# Side-chain swaps in a minibinder against a Caldisphaera undecaprenyl-diphosphate synthase

The surface this binder covered was mostly loops, bordered by helices and a short stretch of strand, with a mix of hydrophobic side chains, exposed backbone and charged groups. It belonged to the tritrans,polycis-undecaprenyl-diphosphate synthase (geranylgeranyl-diphosphate specific) from Caldisphaera.

Target sequence: MSKKIIGVGRKVIPNHIGIIPDGNRRWAKKIGIDYFTAYRQGFENLKRILDSIIDLSIYNASVYILSYENCKKRTKDELNFLFNLSREGFKYIRENKKLQKNDISVRVTGDLSIPPDFVLDEIEKTHEETKNRNNGVLNLAYCYSGEWEIEKIKRGERPVSLDLSPIDLVIRTGGVKRISGFFPLLVNYAEFYFSDILWPDFNKSELEKSIQWFSLQQRNFGV

Starting binder, 65 residues: SEKMKFYMAKFAELAKILPKDFLVSHYKLQLKMTTNPEYRAFIREALRLLDEFPTNEEIVAYIES

Here is the predicted structure of the unmutated complex.
């Protein structure tokens, strides 16, 4: 079982949580700001949510940072912004004391031939500095899609999701009820929590609601 | 069970597009990484079918029959 059971009479929490943070562009339109400002707010929110996940004793997380499609299709200006924001984010993750204290390794998974060298340099530092941690994994899907990973496997290449535990709970914000190629090899057993809340508005209270919902699904199955 | 049926349908879809040897390696690794008895039961059945049938097409036909 890829979920944790903590004592008699306690709620069951997920061992590995998946997050598809969607709705940044719609949030921008809703409050009348540009997309780049909204992407930054979405990233600041991801920092808070990752902190909350660790505080809830969940040490395995997979987050859909940037899809393969977006890496291929977004404009040069948008990609430059997203790549610079990503470098800032990977540096934040690499230097994160909570991840270090809890012995959580960081894995960036996806087509890493696409990002520029300054992003790749930060990713390599993050991998190198965290590779010997063994209490959990923060898996960051970056220029990733399930379709892309399946094509790698068909060509006899090593999958990027190998050695990751099954995902127990997937949370997608932003009102879309699809998983958009999010780790098809890891989500076969997952409970799917779809929230209408746009990502920048999704907070710790909403995260806790999704986990409480997950716990209720486990009680109903007697696990 | 309904979950087992769901997992078998997902397995059949993967078997249509992924090599047999990969699926064996994948499920053996997943078996080591999960303690959920229902998911473990699914994995053991998937591995049994992968061992019993020489081709993925035969596995898919069995599941979808």
């Amino acid at each position: 079982m890829s979920k944790k059971i903590i004592g008699v009479g306690r709620k069951v929490i997920p061992n590995h949580i998946g997050i598809i943070p969607d709705g940044n562009r719609r949030w921008a339109k809703k409050i009348g700001i540009d997309y780049f400002t909204a992407y930054r707010q979405g990233f600041e929110n991801l920092k808070r949510i990752l902190d909350s996940i660790i505080d809830l004793s969940i040490y395995n997380a997979s987050v859909y940072i940037l899809s393969y499609e977006n890496c291929k299709k977004r404009t040069k200006d948008e990609l430059n912004f997203l790549f610079n924001l990503s470098r800032e984010g990977f540096k934040y993750i690499r230097e994160n004391k909570k991840l270090q204290k809890n012995d959580i390794s960081v894995r960036v998974t996806g087509d890493l031939s696409i990002p520029p060298d300054f992003v790749l340099d930060e990713i390599e530092k993050t991998h190198e500095e965290t590779k010997n941690r063994n209490n959990g994994v923060l898996n960051l899907a970056y220029c990733y899609s399930g379709e892309w990973e399946i094509e790698k496997i068909k060509r006899g290449e090593r999958p990027v999701s190998l050695d990751l535990s099954p995902i127990d709970l997937v949370i997608r914000t932003g009102g879309v009820k699809r998983i958009s190629g999010f780790f098809p090899l890891l989500v076969n057993y997952a409970e799917f929590y779809f929230s209408d809340i746009l990502w920048p508005d999704f907070n710790k209270s909403e995260l806790e609601k999704s986990i409480q919902w997950f716990s209720l699904q486990q009680r109903n199955f007697g696990v | 069970s309904e979950k087992m049926k769901f997992y078998m349908a997902k397995f059949a879809e993967l078997a249509k597009i992924l090599p047999k040897d990969f699926l064996v390696s994948h499920y053996k690794l997943q078996l080591k990484m999960t303690t959920n008895p229902e998911y473990r039961a699914f994995i053991r059945e998937a591995l049994r079918l992968l061992d019993e049938f020489p081709t993925n097409e035969e596995i898919v036909a069995y599941i979808e029959s």

Every structure and outcome here was computed, and none was confirmed by experiment. The variants formed a ranked series, with each step made on the parent sequence, meaning the best design up to that point, and compared with it.

## Step 1: Y7F

Y7, in the binder's first helix, lay against target N188 and Y189, and this swap removed its hydroxyl. Under Y7F, interaction with the target was predicted to be essentially unaffected.

F7 kept the contact with Y189 and lost the one with N188, which suggested that the hydroxyl contributed little. The parent sequence kept its tyrosine.

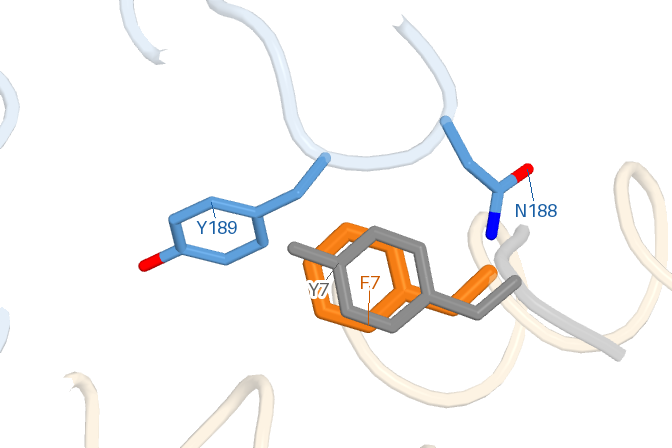
Y7F beside target N188 and Y189, with the old side chain in gray, the new one in orange and target residues in blue. Each close-up shows one of several predicted models, with close polar atoms joined by dashes; the text follows the consensus of the predictions, so the two can differ.

## Step 2: P37E

Binder P37, in helix 3, had no lasting contact with the target. Swapping it for glutamate left the modelled complex about as stable as before.

E37 found no partner either, probably the reason the added charge mattered so little. The contact between binder L14 and target L185 dropped out at no apparent cost. The swap was not carried forward.

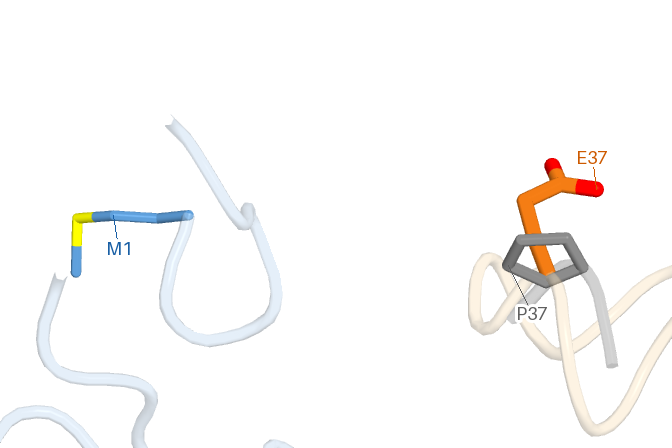
P37E, with target M1 drawn.

## Step 3: Q30N

Binder Q30, in helix 2, hydrogen-bonded to the backbone of target L164 and rested against P166. Asparagine offered the same amide on a chain one carbon shorter. Q30N left the binder's predicted hold looser than that of the parent sequence.

The variant could not be placed reliably on the target, so there were no new contacts to read. In this background, the shorter amide may have failed to reach the backbone. Q30 stayed.

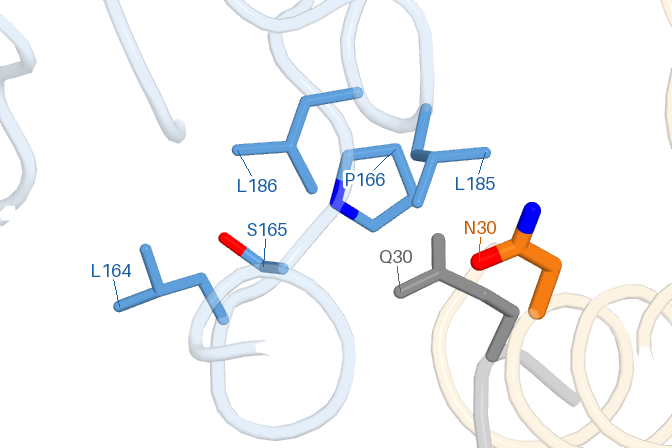
Q30N among target L164, S165, P166, L185 and L186.

## Step 4: I17M

I17, in the binder's first helix, only grazed target I150 and K154. With I17M, the computed affinity stayed about where it was.

The longer methionine settled against I150, while binder L14 lost target L185 and binder Q30 lost target P166. These small changes may have offset one another, and the parent sequence kept I17.

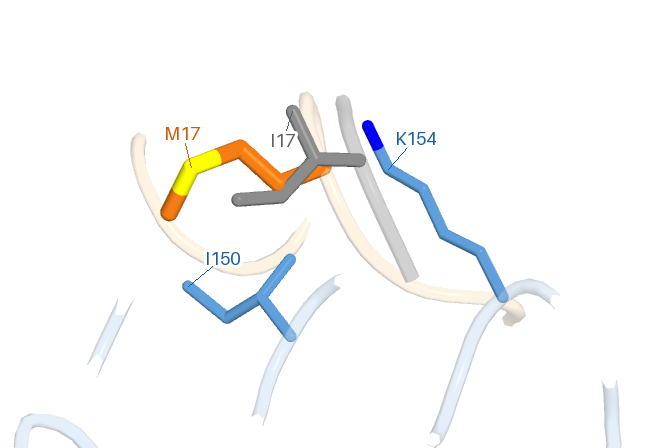
I17M next to target I150 and K154.

## Step 5: Q30I

Here binder Q30, with its hydrogen bond to target L164 and its contact with P166, became a branched, nonpolar isoleucine. The predicted effect on binding was strongly unfavorable.

No trustworthy binding arrangement emerged. Isoleucine had no side-chain group for hydrogen bonding, so it plausibly left polar groups on the target loops without a partner. The swap was dropped.

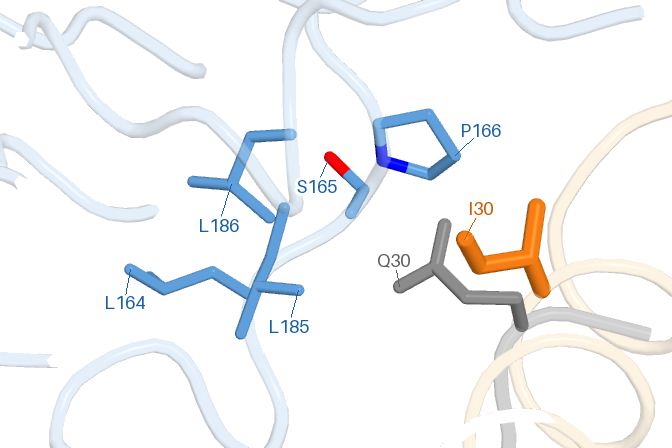
Q30I with target L164, S165, P166, L185 and L186.

## Step 6: Q30D

This swap replaced the same glutamine, still bonded to the target's L164 backbone, with a short acid. After Q30D, the binder was expected to bind more loosely.

Its placement was again uncertain. Shorter reach, the lack of a hydrogen-bond donor and the cost of burying a charge could all have contributed. The parent sequence was unchanged.

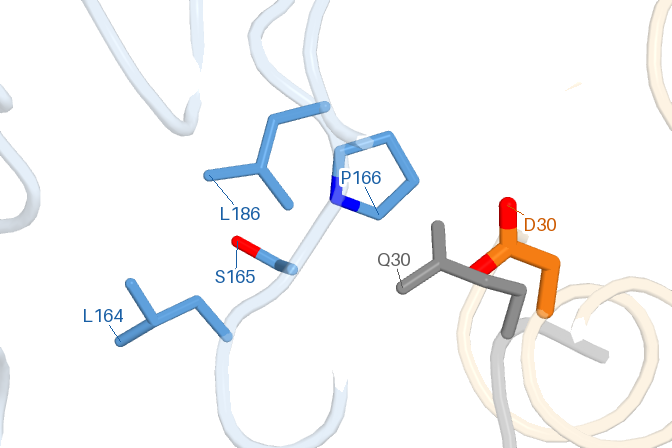
Q30D near target L164, S165, P166 and L186.

## Step 7: Y39Q

Binder Y39, in helix 3, leaned on target P166 and Y189. Under Y39Q, interaction with the target was predicted to be favored.

Q39 touched only Y189, but binder Q30 changed partners. It gave up the L164 backbone, hydrogen-bonded to the backbone of target L185, and both bonded to and lay against Y189. Removing the bulky ring probably made room for this polar network. Y39Q became part of the parent sequence.

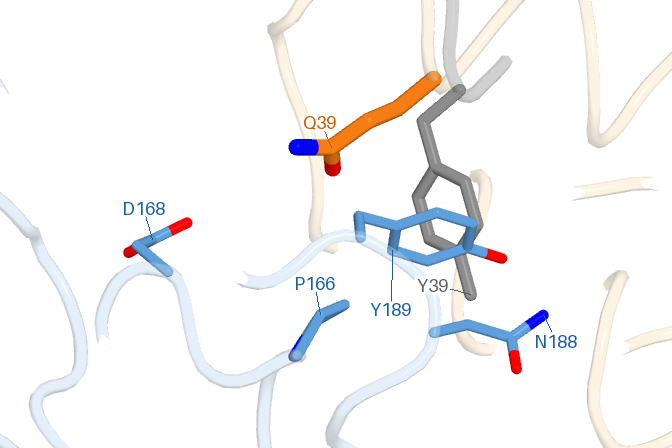
Y39Q with target P166, D168, N188 and Y189.

## Step 8: L29P

L29, in the binder's second helix, sat against target L162. Swapping it for proline destabilized the modelled complex.

P29 made no persistent contact, and neighboring Q30 lost its hydrogen bond to the target's L185 backbone. Besides removing a hydrophobic contact, proline probably distorted the helix, having no backbone NH to donate. L29 was retained.

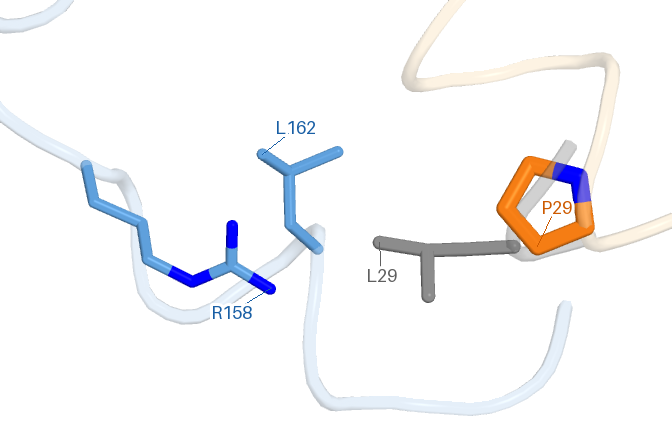
L29P beside target R158 and L162.

## Step 9: F22Q

Binder F22, in helix 2, nestled among target I153, P159, L162 and L185. F22Q left the predicted hold on the target far looser.

The prediction gave no dependable placement for this variant. The likely cause was that a flexible, polar amide could not replace a large ring in such a hydrophobic patch. F22 stayed.

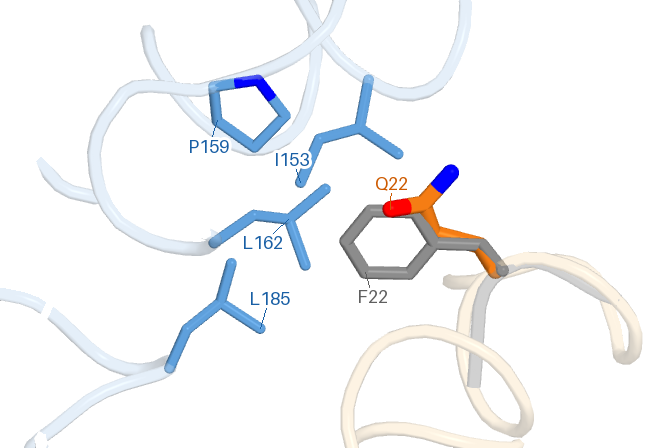
F22Q laid onto the pose of the parent sequence, with target I153, P159, L162 and L185.

## Step 10: M33F and E64N

Binder M33, in helix 2, lay along target L164 and S165, whereas E64, in helix 4, had no regular contact with the target. With M33F and E64N together, the computed affinity fell.

F33 spread across target D163 through P166, binder K3 picked up target F221, and N64 remained off the interface. The added contacts did not explain the decline. A rigid ring may have suited the loop less well than methionine, although this step could not separate the swaps. Neither was kept.

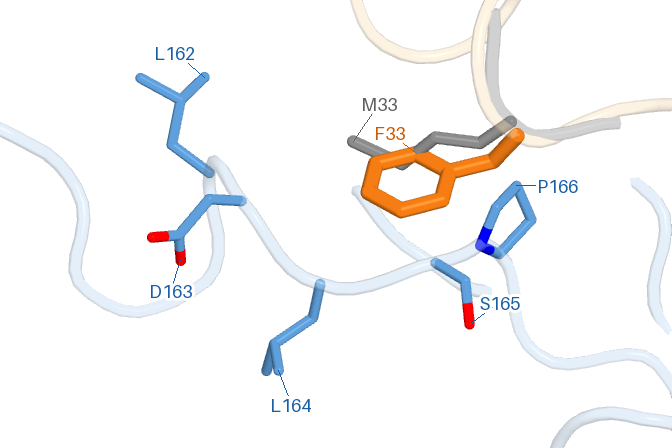
M33F along the target loop from L162 to P166.

## Step 11: L14T and F42V

Binder L14, in helix 1, touched target L185, and F42, in helix 3, touched target Y189. Both became smaller, branched residues, and the computed verdict on the pair was strongly unfavorable.

The binder shifted on the target. T14 merely brushed N188, while V42 still met Y189. Binder F22 lost target L162, and Q30 lost its hydrogen bond and packing with Y189. New contacts from binder K3, Y27 and T34 apparently did not compensate. Lost hydrophobic bulk may have unseated the binder, but neither swap could be blamed alone, and both were discarded.

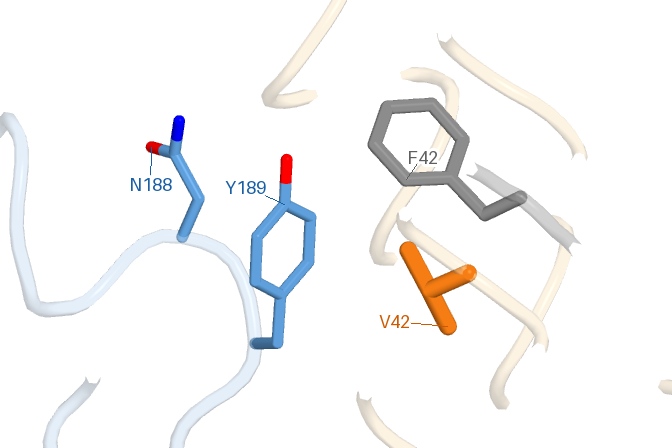
F42V near target N188 and Y189.

## Step 12: M33Y

Binder M33, resting on target L164 and S165, was now swapped on its own. After M33Y, the binder was expected to bind far more loosely.

Y33 hydrogen-bonded to the backbone of target D163 and touched S165 and P166, and binder K3 again gained target F221. These contacts gave no clear reason for so large a loss. Read alongside step 10, the result hinted that aromatic rings fitted poorly here. The parent sequence kept M33.

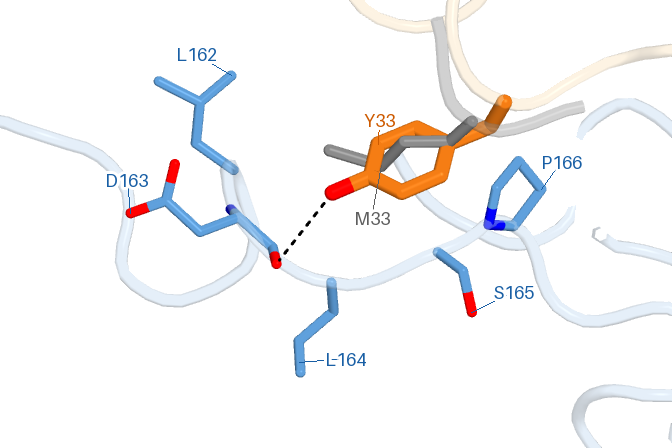
M33Y against target L162, D163, L164, S165 and P166.

## Step 13: S25E

Binder S25, in helix 2, had no consistent partner on the target. Under S25E, the modelled interaction was favored.

E25 formed a salt bridge with target R158. Glutamate apparently supplied both the length and the charge to engage a loop residue that serine had left unused. S25E joined Y39Q in the parent sequence.

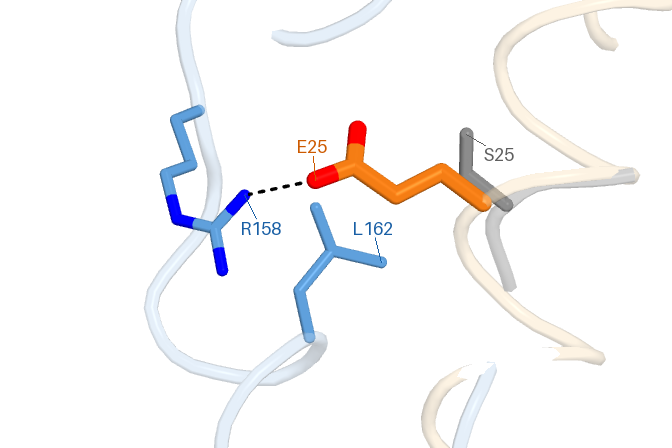
S25E with target R158 and L162.

## Step 14: Y7W and E25G

Binder Y7 lay against target N188 and Y189, and E25 paired with target R158. Swapping them for tryptophan and glycine, respectively, was predicted to destabilize the complex greatly.

W7 kept only Y189, G25 lost the salt bridge, and binder F22 and H26 both came away from target L162. Glycine may also have loosened helix 2, and the larger ring may have crowded its site, but their shares of the loss could not be separated. Neither swap went forward.

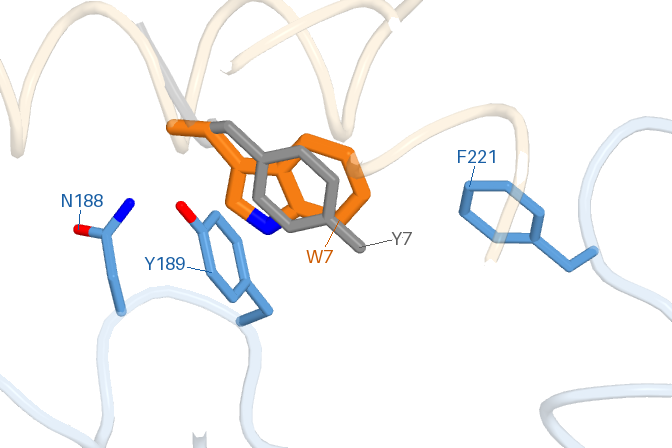
Y7W near target N188, Y189 and F221.

## Step 15: F6R and Q30N

Binder F6, in helix 1, only skimmed target N188. Q30 touched target P166 and Y189 and hydrogen-bonded to Y189 and the L185 backbone. Together, F6R and Q30N left the predicted hold tighter.

R6 formed a salt bridge with target E191 and a hydrogen bond to the A190 backbone. N30 bonded to N188 and Y189 while lying against the latter. Binder K3 and K10 gained hydrogen bonds to the backbones of target Q217 and P184, respectively, and E25 gained contact with target L162.

Q30N alone had ranked worse in step 3, before Y39Q redirected position 30 toward Y189. Asparagine may have suited the new setting, or the arginine may have outweighed a continuing penalty. Both swaps entered the parent sequence.

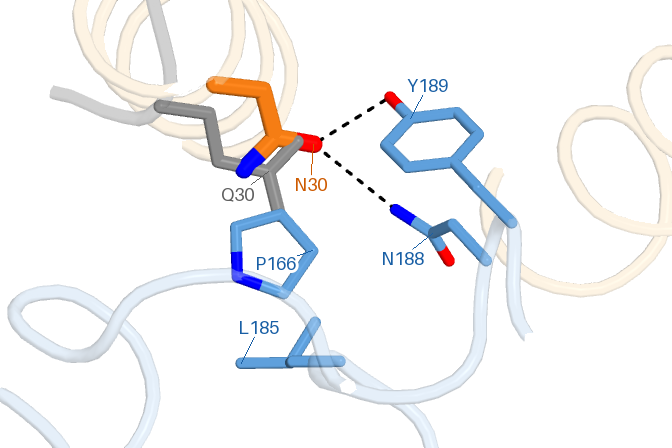
Q30N among target P166, L185, N188 and Y189.

## Step 16: K3Q and Y27F

Binder K3, in helix 1, made a salt bridge with target E191 and a hydrogen bond to the Q217 backbone. Y27, in helix 2, had only glancing contact with target N188 and Y189. With K3Q and Y27F, the predicted affinity fell.

Q3 hydrogen-bonded to E191 and touched F221, F27 stayed marginal, and binder N30 lost its bond to target N188. Losing the charge pair was a plausible cause, though the missing hydroxyl could also have mattered. Both swaps were left out.

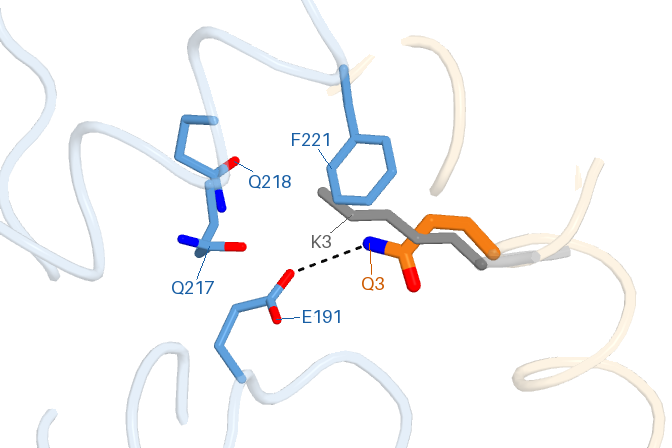
K3Q with target E191, Q217, Q218 and F221.

## The resulting design and what the target wanted

The best design was the one from step 15, carrying F6R, S25E, Q30N and Y39Q. Its predicted binding ranked far above that of the start, and its interface was modelled with confidence.

Final sequence: SEKMKRYMAKFAELAKILPKDFLVEHYKLNLKMTTNPEQRAFIREALRLLDEFPTNEEIVAYIES

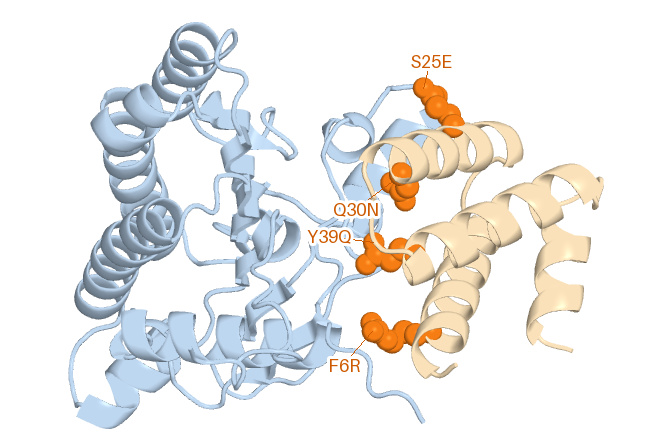
The whole final complex, with the target in pale blue, the binder in pale orange and the side chains that differ from the start as orange spheres.

The predictions favored a hydrophobic center, with binder F22 among target I153, P159, L162 and L185. Binder L29 covered target L162, I17 and L18 covered I150, and a flexible M33 followed the loop from D163 to P166. Around target Y189, they favored amides at binder positions 30 and 39, flanked by Y7, F42 and I43. Asparagine at 30 was supported only in combination with the other retained swaps.

At the edges, the better-ranked designs matched the target's charges, with binder E25 facing R158 and binder K3 and R6 facing E191. The predictions argued against glutamine at 22, proline at 29, isoleucine or aspartate at 30, and tyrosine, possibly also phenylalanine, at 33. Shrinking L14 and F42 or removing the charge at 3 or 25 also looked risky, though that evidence came largely from paired swaps.